Sequence variants of a minibinder against a DUF5615 protein

An arginine in the middle of a basic β-strand marked the binding site on the target, a bacterial DUF5615 domain-containing protein. The binder was a 72-residue miniprotein that met this strand and a neighbouring helix. All structures were computed, and each mutation's effect was judged from the modelled interface, with nothing measured.

Target sequence: MKFLFDANLSPRIAVRLAEVGYDASHVVDHGLLAASDEKIAAFSVNGGYVIVSADTDFTTMLALSGHTAPSLVLMRSIDKQTPADQAALLIANLPTVVDELQAGAVVTFARGHLRVRRLPLRPKH

Starting binder, the first working design: SPVHRFRLNVEGLTAEQIAEVLRQVRELLRGEGPYEVELLLGEEADEEPDTEEDRYRARIIRRVIRRLRRQN

Predicted complex (target, then binder):
Amino acid sequence: MKFLFDANLSPRIAVRLAEVGYDASHVVDHGLLAASDEKIAAFSVNGGYVIVSADTDFTTMLALSGHTAPSLVLMRSIDKQTPADQAALLIANLPTVVDELQAGAVVTFARGHLRVRRLPLRPKH
Amino acid sequence: SPVHRFRLNVEGLTAEQIAEVLRQVRELLRGEGPYEVELLLGEEADEEPDTEEDRYRARIIRRVIRRLRRQN
């Protein structure tokens, strides 16, 4: 399983995950800093990436499209955490949700709770 | 398809045990519809699922949580 960190998160988080054996990179590593959310999502589906982001832009895109990929890790309430703290949170909790992320999900990490939403986010009529 | 919603207190469970709880949710739903599971890591107010069927599923899952908690 590969992780792609969005521009709103520090590349240092990806480096720390890589140090403990995750396949993790940042959009800067792929020349995607200026890319649209649609291009980043397509890249992620094609490459087998789970996107990691601090804002809801990809969640909104998934909800509007009804797509079942890419999976998303949404980090909420992290503005007072260092990149090291954020990496530690992921390292401790990602094993809990590996199966969900492989199947297609939005996983939200927030203080005091963990939320798992299986894709698609938008029910079909 | 309706969204199946569960709020489950998992305080005291390990990451591996929480993964087992999520597996039980998947097994009980047997591929039915989209679902949303909120896993509460501290004591928080409960919310029952909307349908009688999901309330029954929640009772089963909470029994699993109690058994897992006793193993700690």

1. The L22K variant was predicted to bind far less strongly than the working design. Leu22, on the binder's first helix, had rested against the target's Glu100 and Val116, and with lysine there the binder could not be placed reliably. The cost of burying a charge beside valine probably outweighed any attraction to the glutamate.

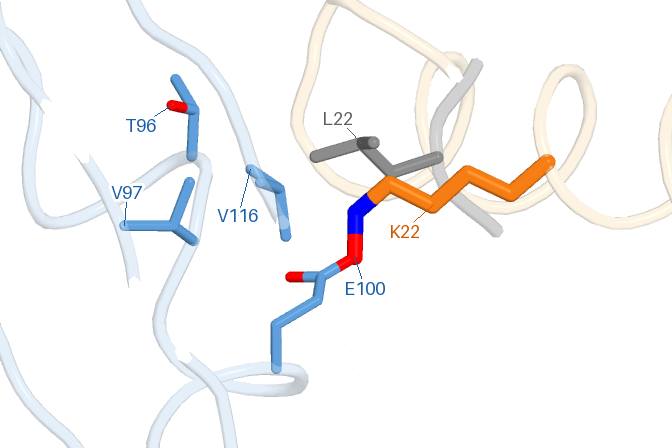
L22K with target Thr96, Val97, Glu100 and Val116, showing the old side chain in gray, the new one in orange and target residues in blue. Here and below, any dashes link polar atoms that lie close in one sampled model; the text follows the consensus of the predictions, so the two can differ.

2. L39Y greatly destabilized the modelled complex. Leu39, on the binder's second strand, had made both backbone hydrogen bonds and packing contact with the target's Leu114. The variant had no dependable binding arrangement, perhaps because a bulky ring with a polar tip could not fit where the strands met.

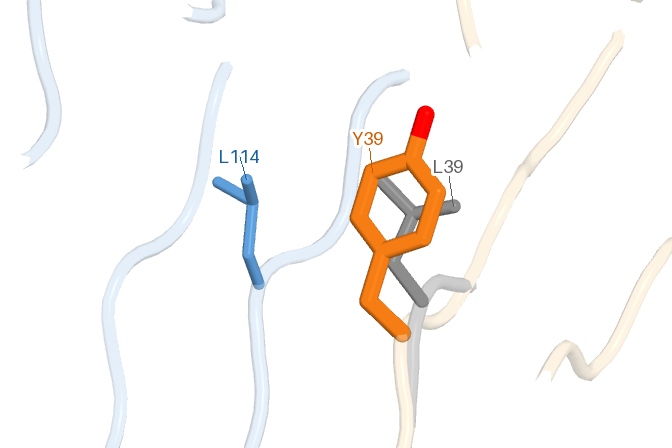
L39Y beside target Leu114.

3. With S1W, the binder was expected to hold about as tightly as the working design. Ser1, in the N-terminal loop, had no lasting target contact, whereas tryptophan lay against the target's Arg122 and hydrogen-bonded to it through the backbone. Aromatic rings suit arginine, but a contact at a mobile terminus may be worth little.

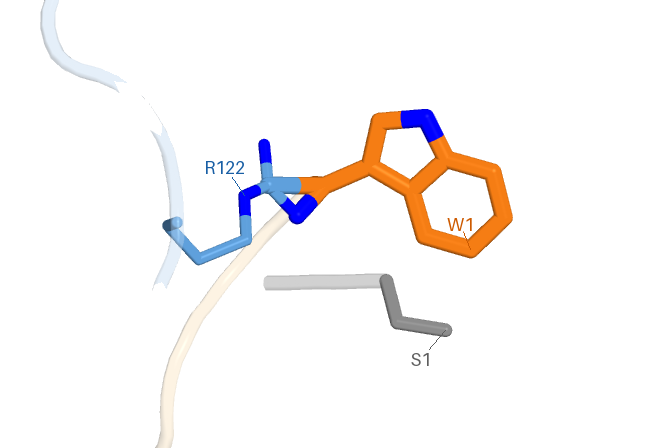
S1W beside target Arg122.

4. The S1M variant seemed, in the prediction, to bind about as strongly as the working design. Methionine only grazed the target's Arg122, so neither large side chain offered an advantage at the terminus, and serine stayed.

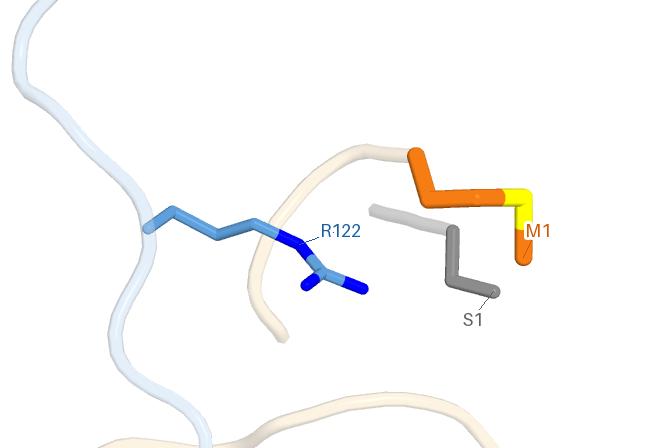
S1M beside target Arg122.

5. V37M left the computed stability of the complex essentially unchanged. Either residue on the binder's second strand paired with the backbone of the target's Val116, an interaction that needs no particular side chain. Binder Glu36 stopped packing against target Arg115, with no evident net cost, and valine was retained.

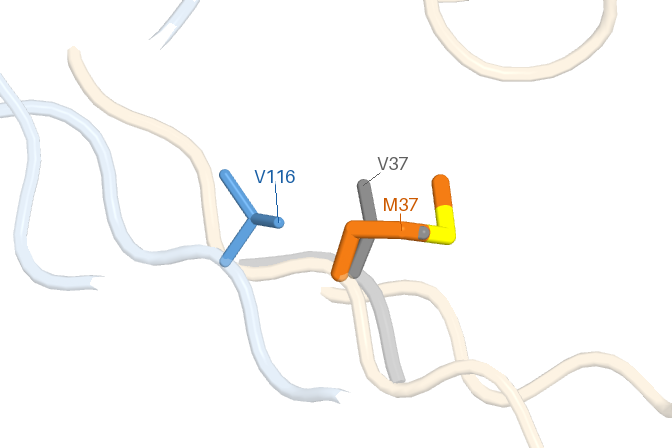
V37M beside target Val116.

6. The Y35L variant was predicted to bind less tightly than the working design. In the loop before the binder's second strand, leucine kept tyrosine's backbone bonding and packing with target Arg118. Elsewhere, binder Arg26 lost its salt bridge to target Asp99 and came near the like-charged Arg118. That shift may have outweighed new contacts from binder Pro34 to target Pro123 and from binder Glu38 to target Arg115.

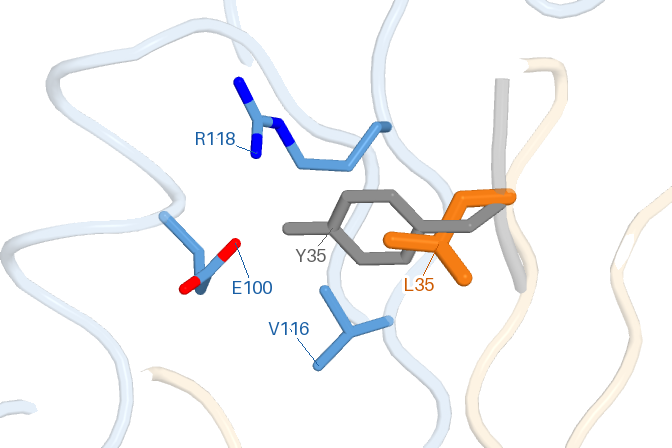
Y35L with target Glu100, Val116 and Arg118.

7. The variant combining V37M and L41F appeared, as modelled, to bind about as strongly as the working design. In the loop after the second strand, Phe41 kept leucine's contacts with target Gly112 and also reached His113 and Leu114. Met37 now packed against target Val116, while binder Leu22 lost that contact. Gains and losses may have cancelled, and neither mutation was kept.

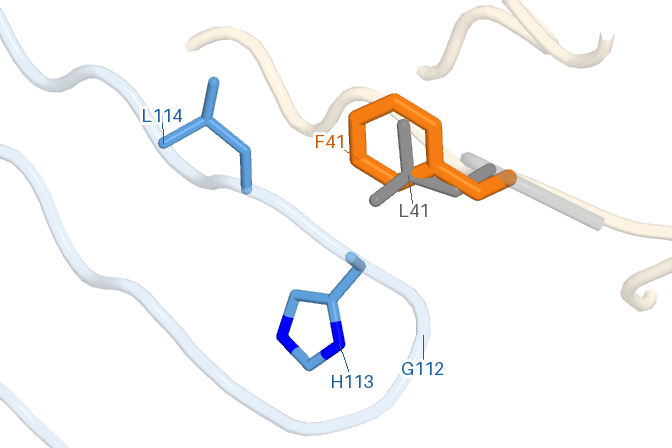
L41F with target Gly112, His113 and Leu114.

8. E38T stabilized the predicted complex and entered the working design. Glu38, on the second strand, had packed against and hydrogen-bonded to target His113. Threonine kept the packing and bonded to target Arg115 instead. Its β-branched shape favors strands, which may have helped steady the pairing, although binder Arg7 now sat close to the similarly charged Arg115.

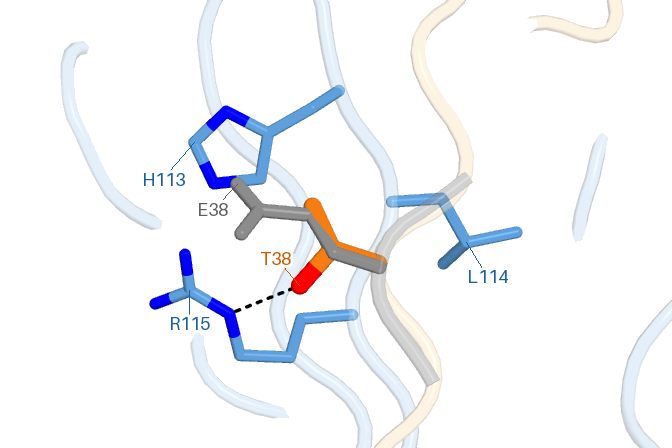
E38T with target His113, Leu114 and Arg115.

9. With L22V, the binder was expected to hold less tightly than the working design. Valine still touched target Glu100 but no longer reached Val116, suggesting that it was too short for this helix position. New packing of binder Arg26 against target Glu100, and of binder Pro34 against target Pro123, did not compensate.

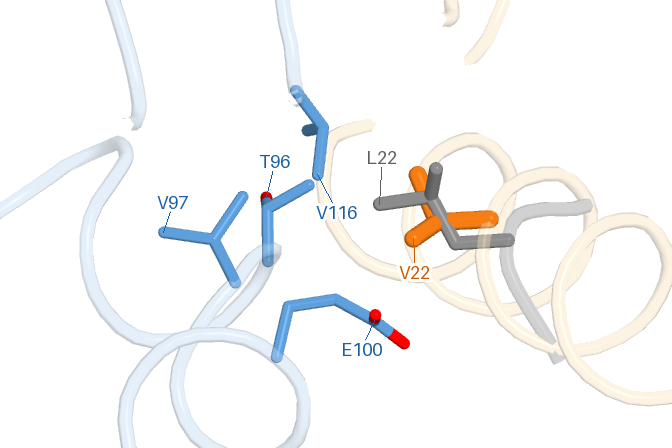
L22V with target Thr96, Val97, Glu100 and Val116.

10. The R7V variant was predicted to bind more strongly and became the working design. Arg7, on the binder's first strand, had placed a positive charge near target Arg115. Valine made no persistent target contact, so the gain most likely came from relieving repulsion, perhaps helped by valine's preference for strands.

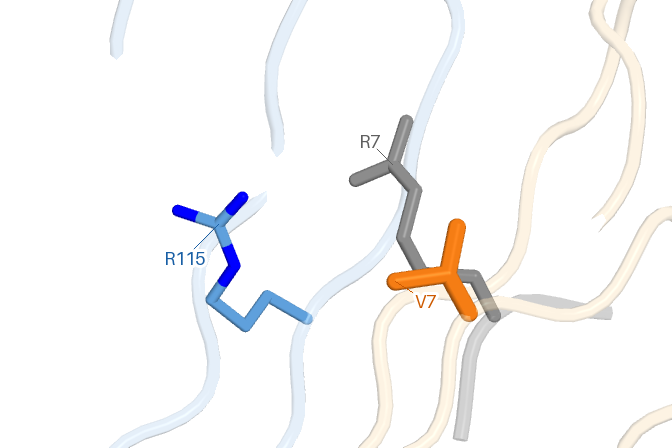
R7V beside target Arg115.

11. T38D destabilized the modelled complex. Aspartate replaced threonine's hydrogen bond to target Arg115 with a salt bridge, but lost the packing against target His113, and binder Arg5 came close to Arg115. The ion pair apparently could not repay the lost packing, the new repulsion and aspartate's poor fit to a strand.

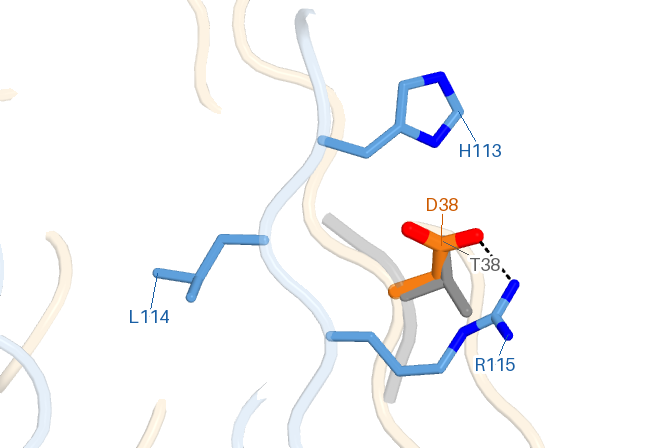
T38D with target His113, Leu114 and Arg115.

12. The L41V variant was computed to bind less tightly than the working design. Leu41 by then lay against both Gly112 and His113 of the target. Valine preserved the backbone bonding and packing at Gly112 but fell short of His113, so this loop position seemed to need leucine's reach.

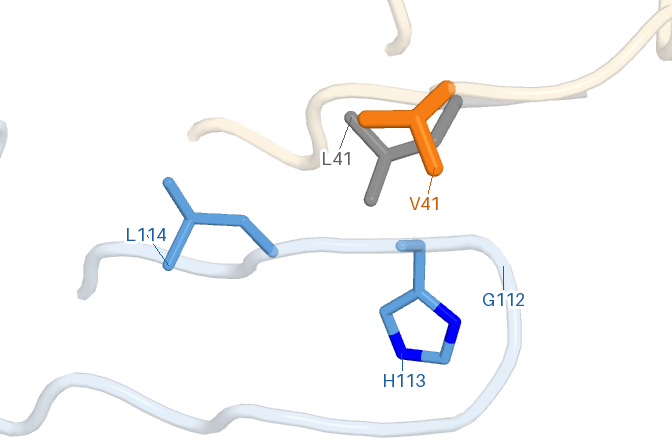
L41V with target Gly112, His113 and Leu114.

13. The variant carrying P2Q and L22M was predicted to bind far less strongly than the working design. Neither proline nor glutamine in the N-terminal loop engaged the target consistently. Leu22 at this stage touched target Val116; methionine kept that contact and added Glu100, while binder Arg26 gained packing against target Asp99. These contacts did not explain the loss, and neither mutation could be blamed alone.

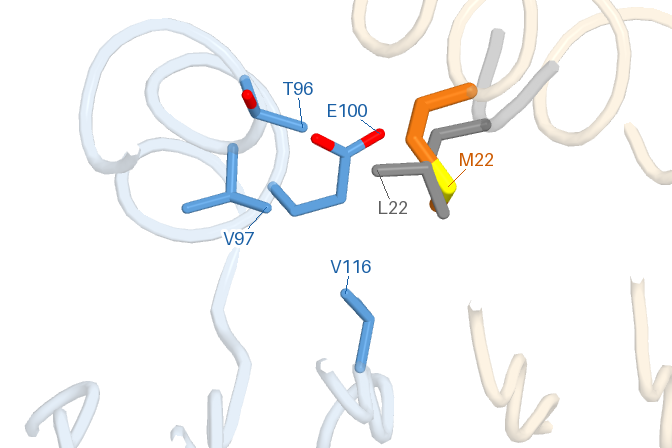
L22M with target Thr96, Val97, Glu100 and Val116.

14. Together, L39V and L41A destabilized the computed complex. Val39 retained backbone pairing and packing with target Leu114, but Ala41 let go of target Gly112 and His113. The salt bridge from binder Arg26 to target Asp99 also disappeared, as did a hydrogen bond from binder Tyr35 to target Arg118. A penalty for shortening residue 41 would agree with L41V, though L39V may have contributed.

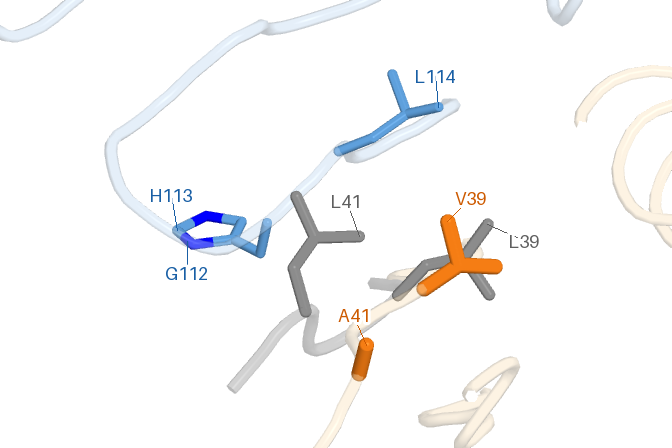
L39V and L41A with target Gly112, His113 and Leu114.

15. With R26E, the binder was expected to hold about as tightly as the working design. Arg26, on the first helix, had formed salt bridges with target Asp99 and Glu100. Glutamate paired with target Arg118 instead, which lost a hydrogen bond to binder Tyr35. Lying between acidic and basic patches, this position apparently found a partner with either charge, and arginine stayed.

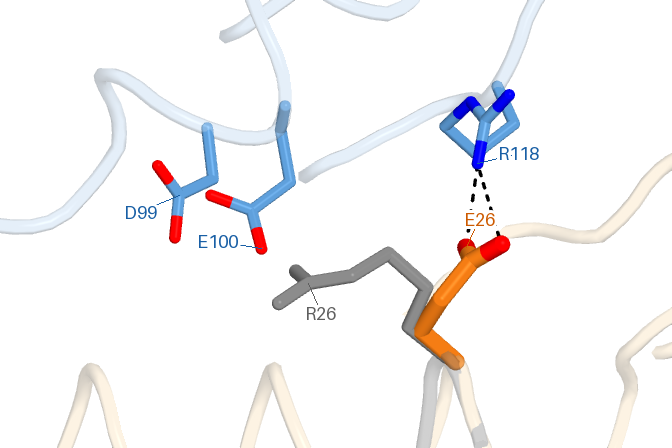
R26E with target Asp99, Glu100 and Arg118.

16. The variant combining I18R and Y35D was predicted to bind more strongly than the working design, and both mutations were kept. Arg18, on the first helix, rested against target Thr96 as isoleucine had. Asp35 preserved the backbone pairing with target Arg118 and traded tyrosine's packing and additional hydrogen bonding for salt bridges to Arg118 and Arg122. Binder Ser1, Val3 and Leu22 gained contacts with target Arg122, His125 and Thr96, respectively, while binder Arg26 lost its bridge to target Asp99. Charge pairing at Asp35 was a plausible cause of the gain, but neither mutation was tested alone.

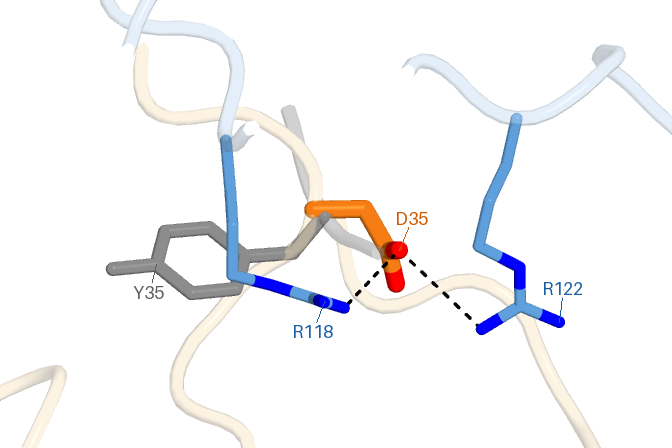
Y35D with target Arg118 and Arg122.

The best design overall carried R7V, I18R, Y35D and E38T, and its predicted binding was far better than that of the start.

Final sequence: SPVHRFVLNVEGLTAEQRAEVLRQVRELLRGEGPDEVTLLLGEEADEEPDTEEDRYRARIIRRVIRRLRRQN

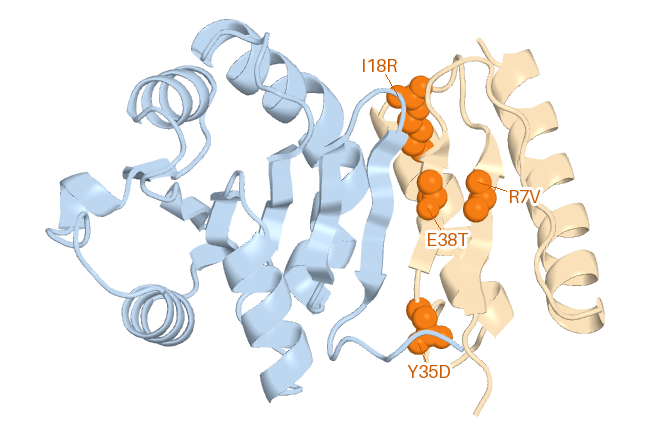
The final complex, with the target in pale blue, the binder in pale orange and side chains that differ from the start as orange spheres.

The predictions favored a binder that paired its backbone at positions 35, 37, 39 and 41 with target Arg118, Val116, Leu114 and Gly112. Along this stretch they preferred leucine to tyrosine at 39, leucine or phenylalanine to shorter residues at 41, and threonine to either acid at 38, while 37 accepted valine or methionine. In the best design, binder Asp35 and Glu36 met the target's arginines, although Asp35 was assessed only alongside Arg18 and Glu36 was never varied. Leucine at 35 and a positive charge at 7, near target Arg115, were disfavored.

The binder's first helix supplied the other main contact, with positions 15, 18, 19 and 22 gathered around target Thr96, and Arg23 and Arg26 facing target Asp99 and Glu100. Here the predictions favored leucine at 22 over a charged or shorter residue, and gave no support to methionine, which was tried only with a second mutation. They tolerated either charge at 26 and showed no benefit from a larger side chain at the N-terminus.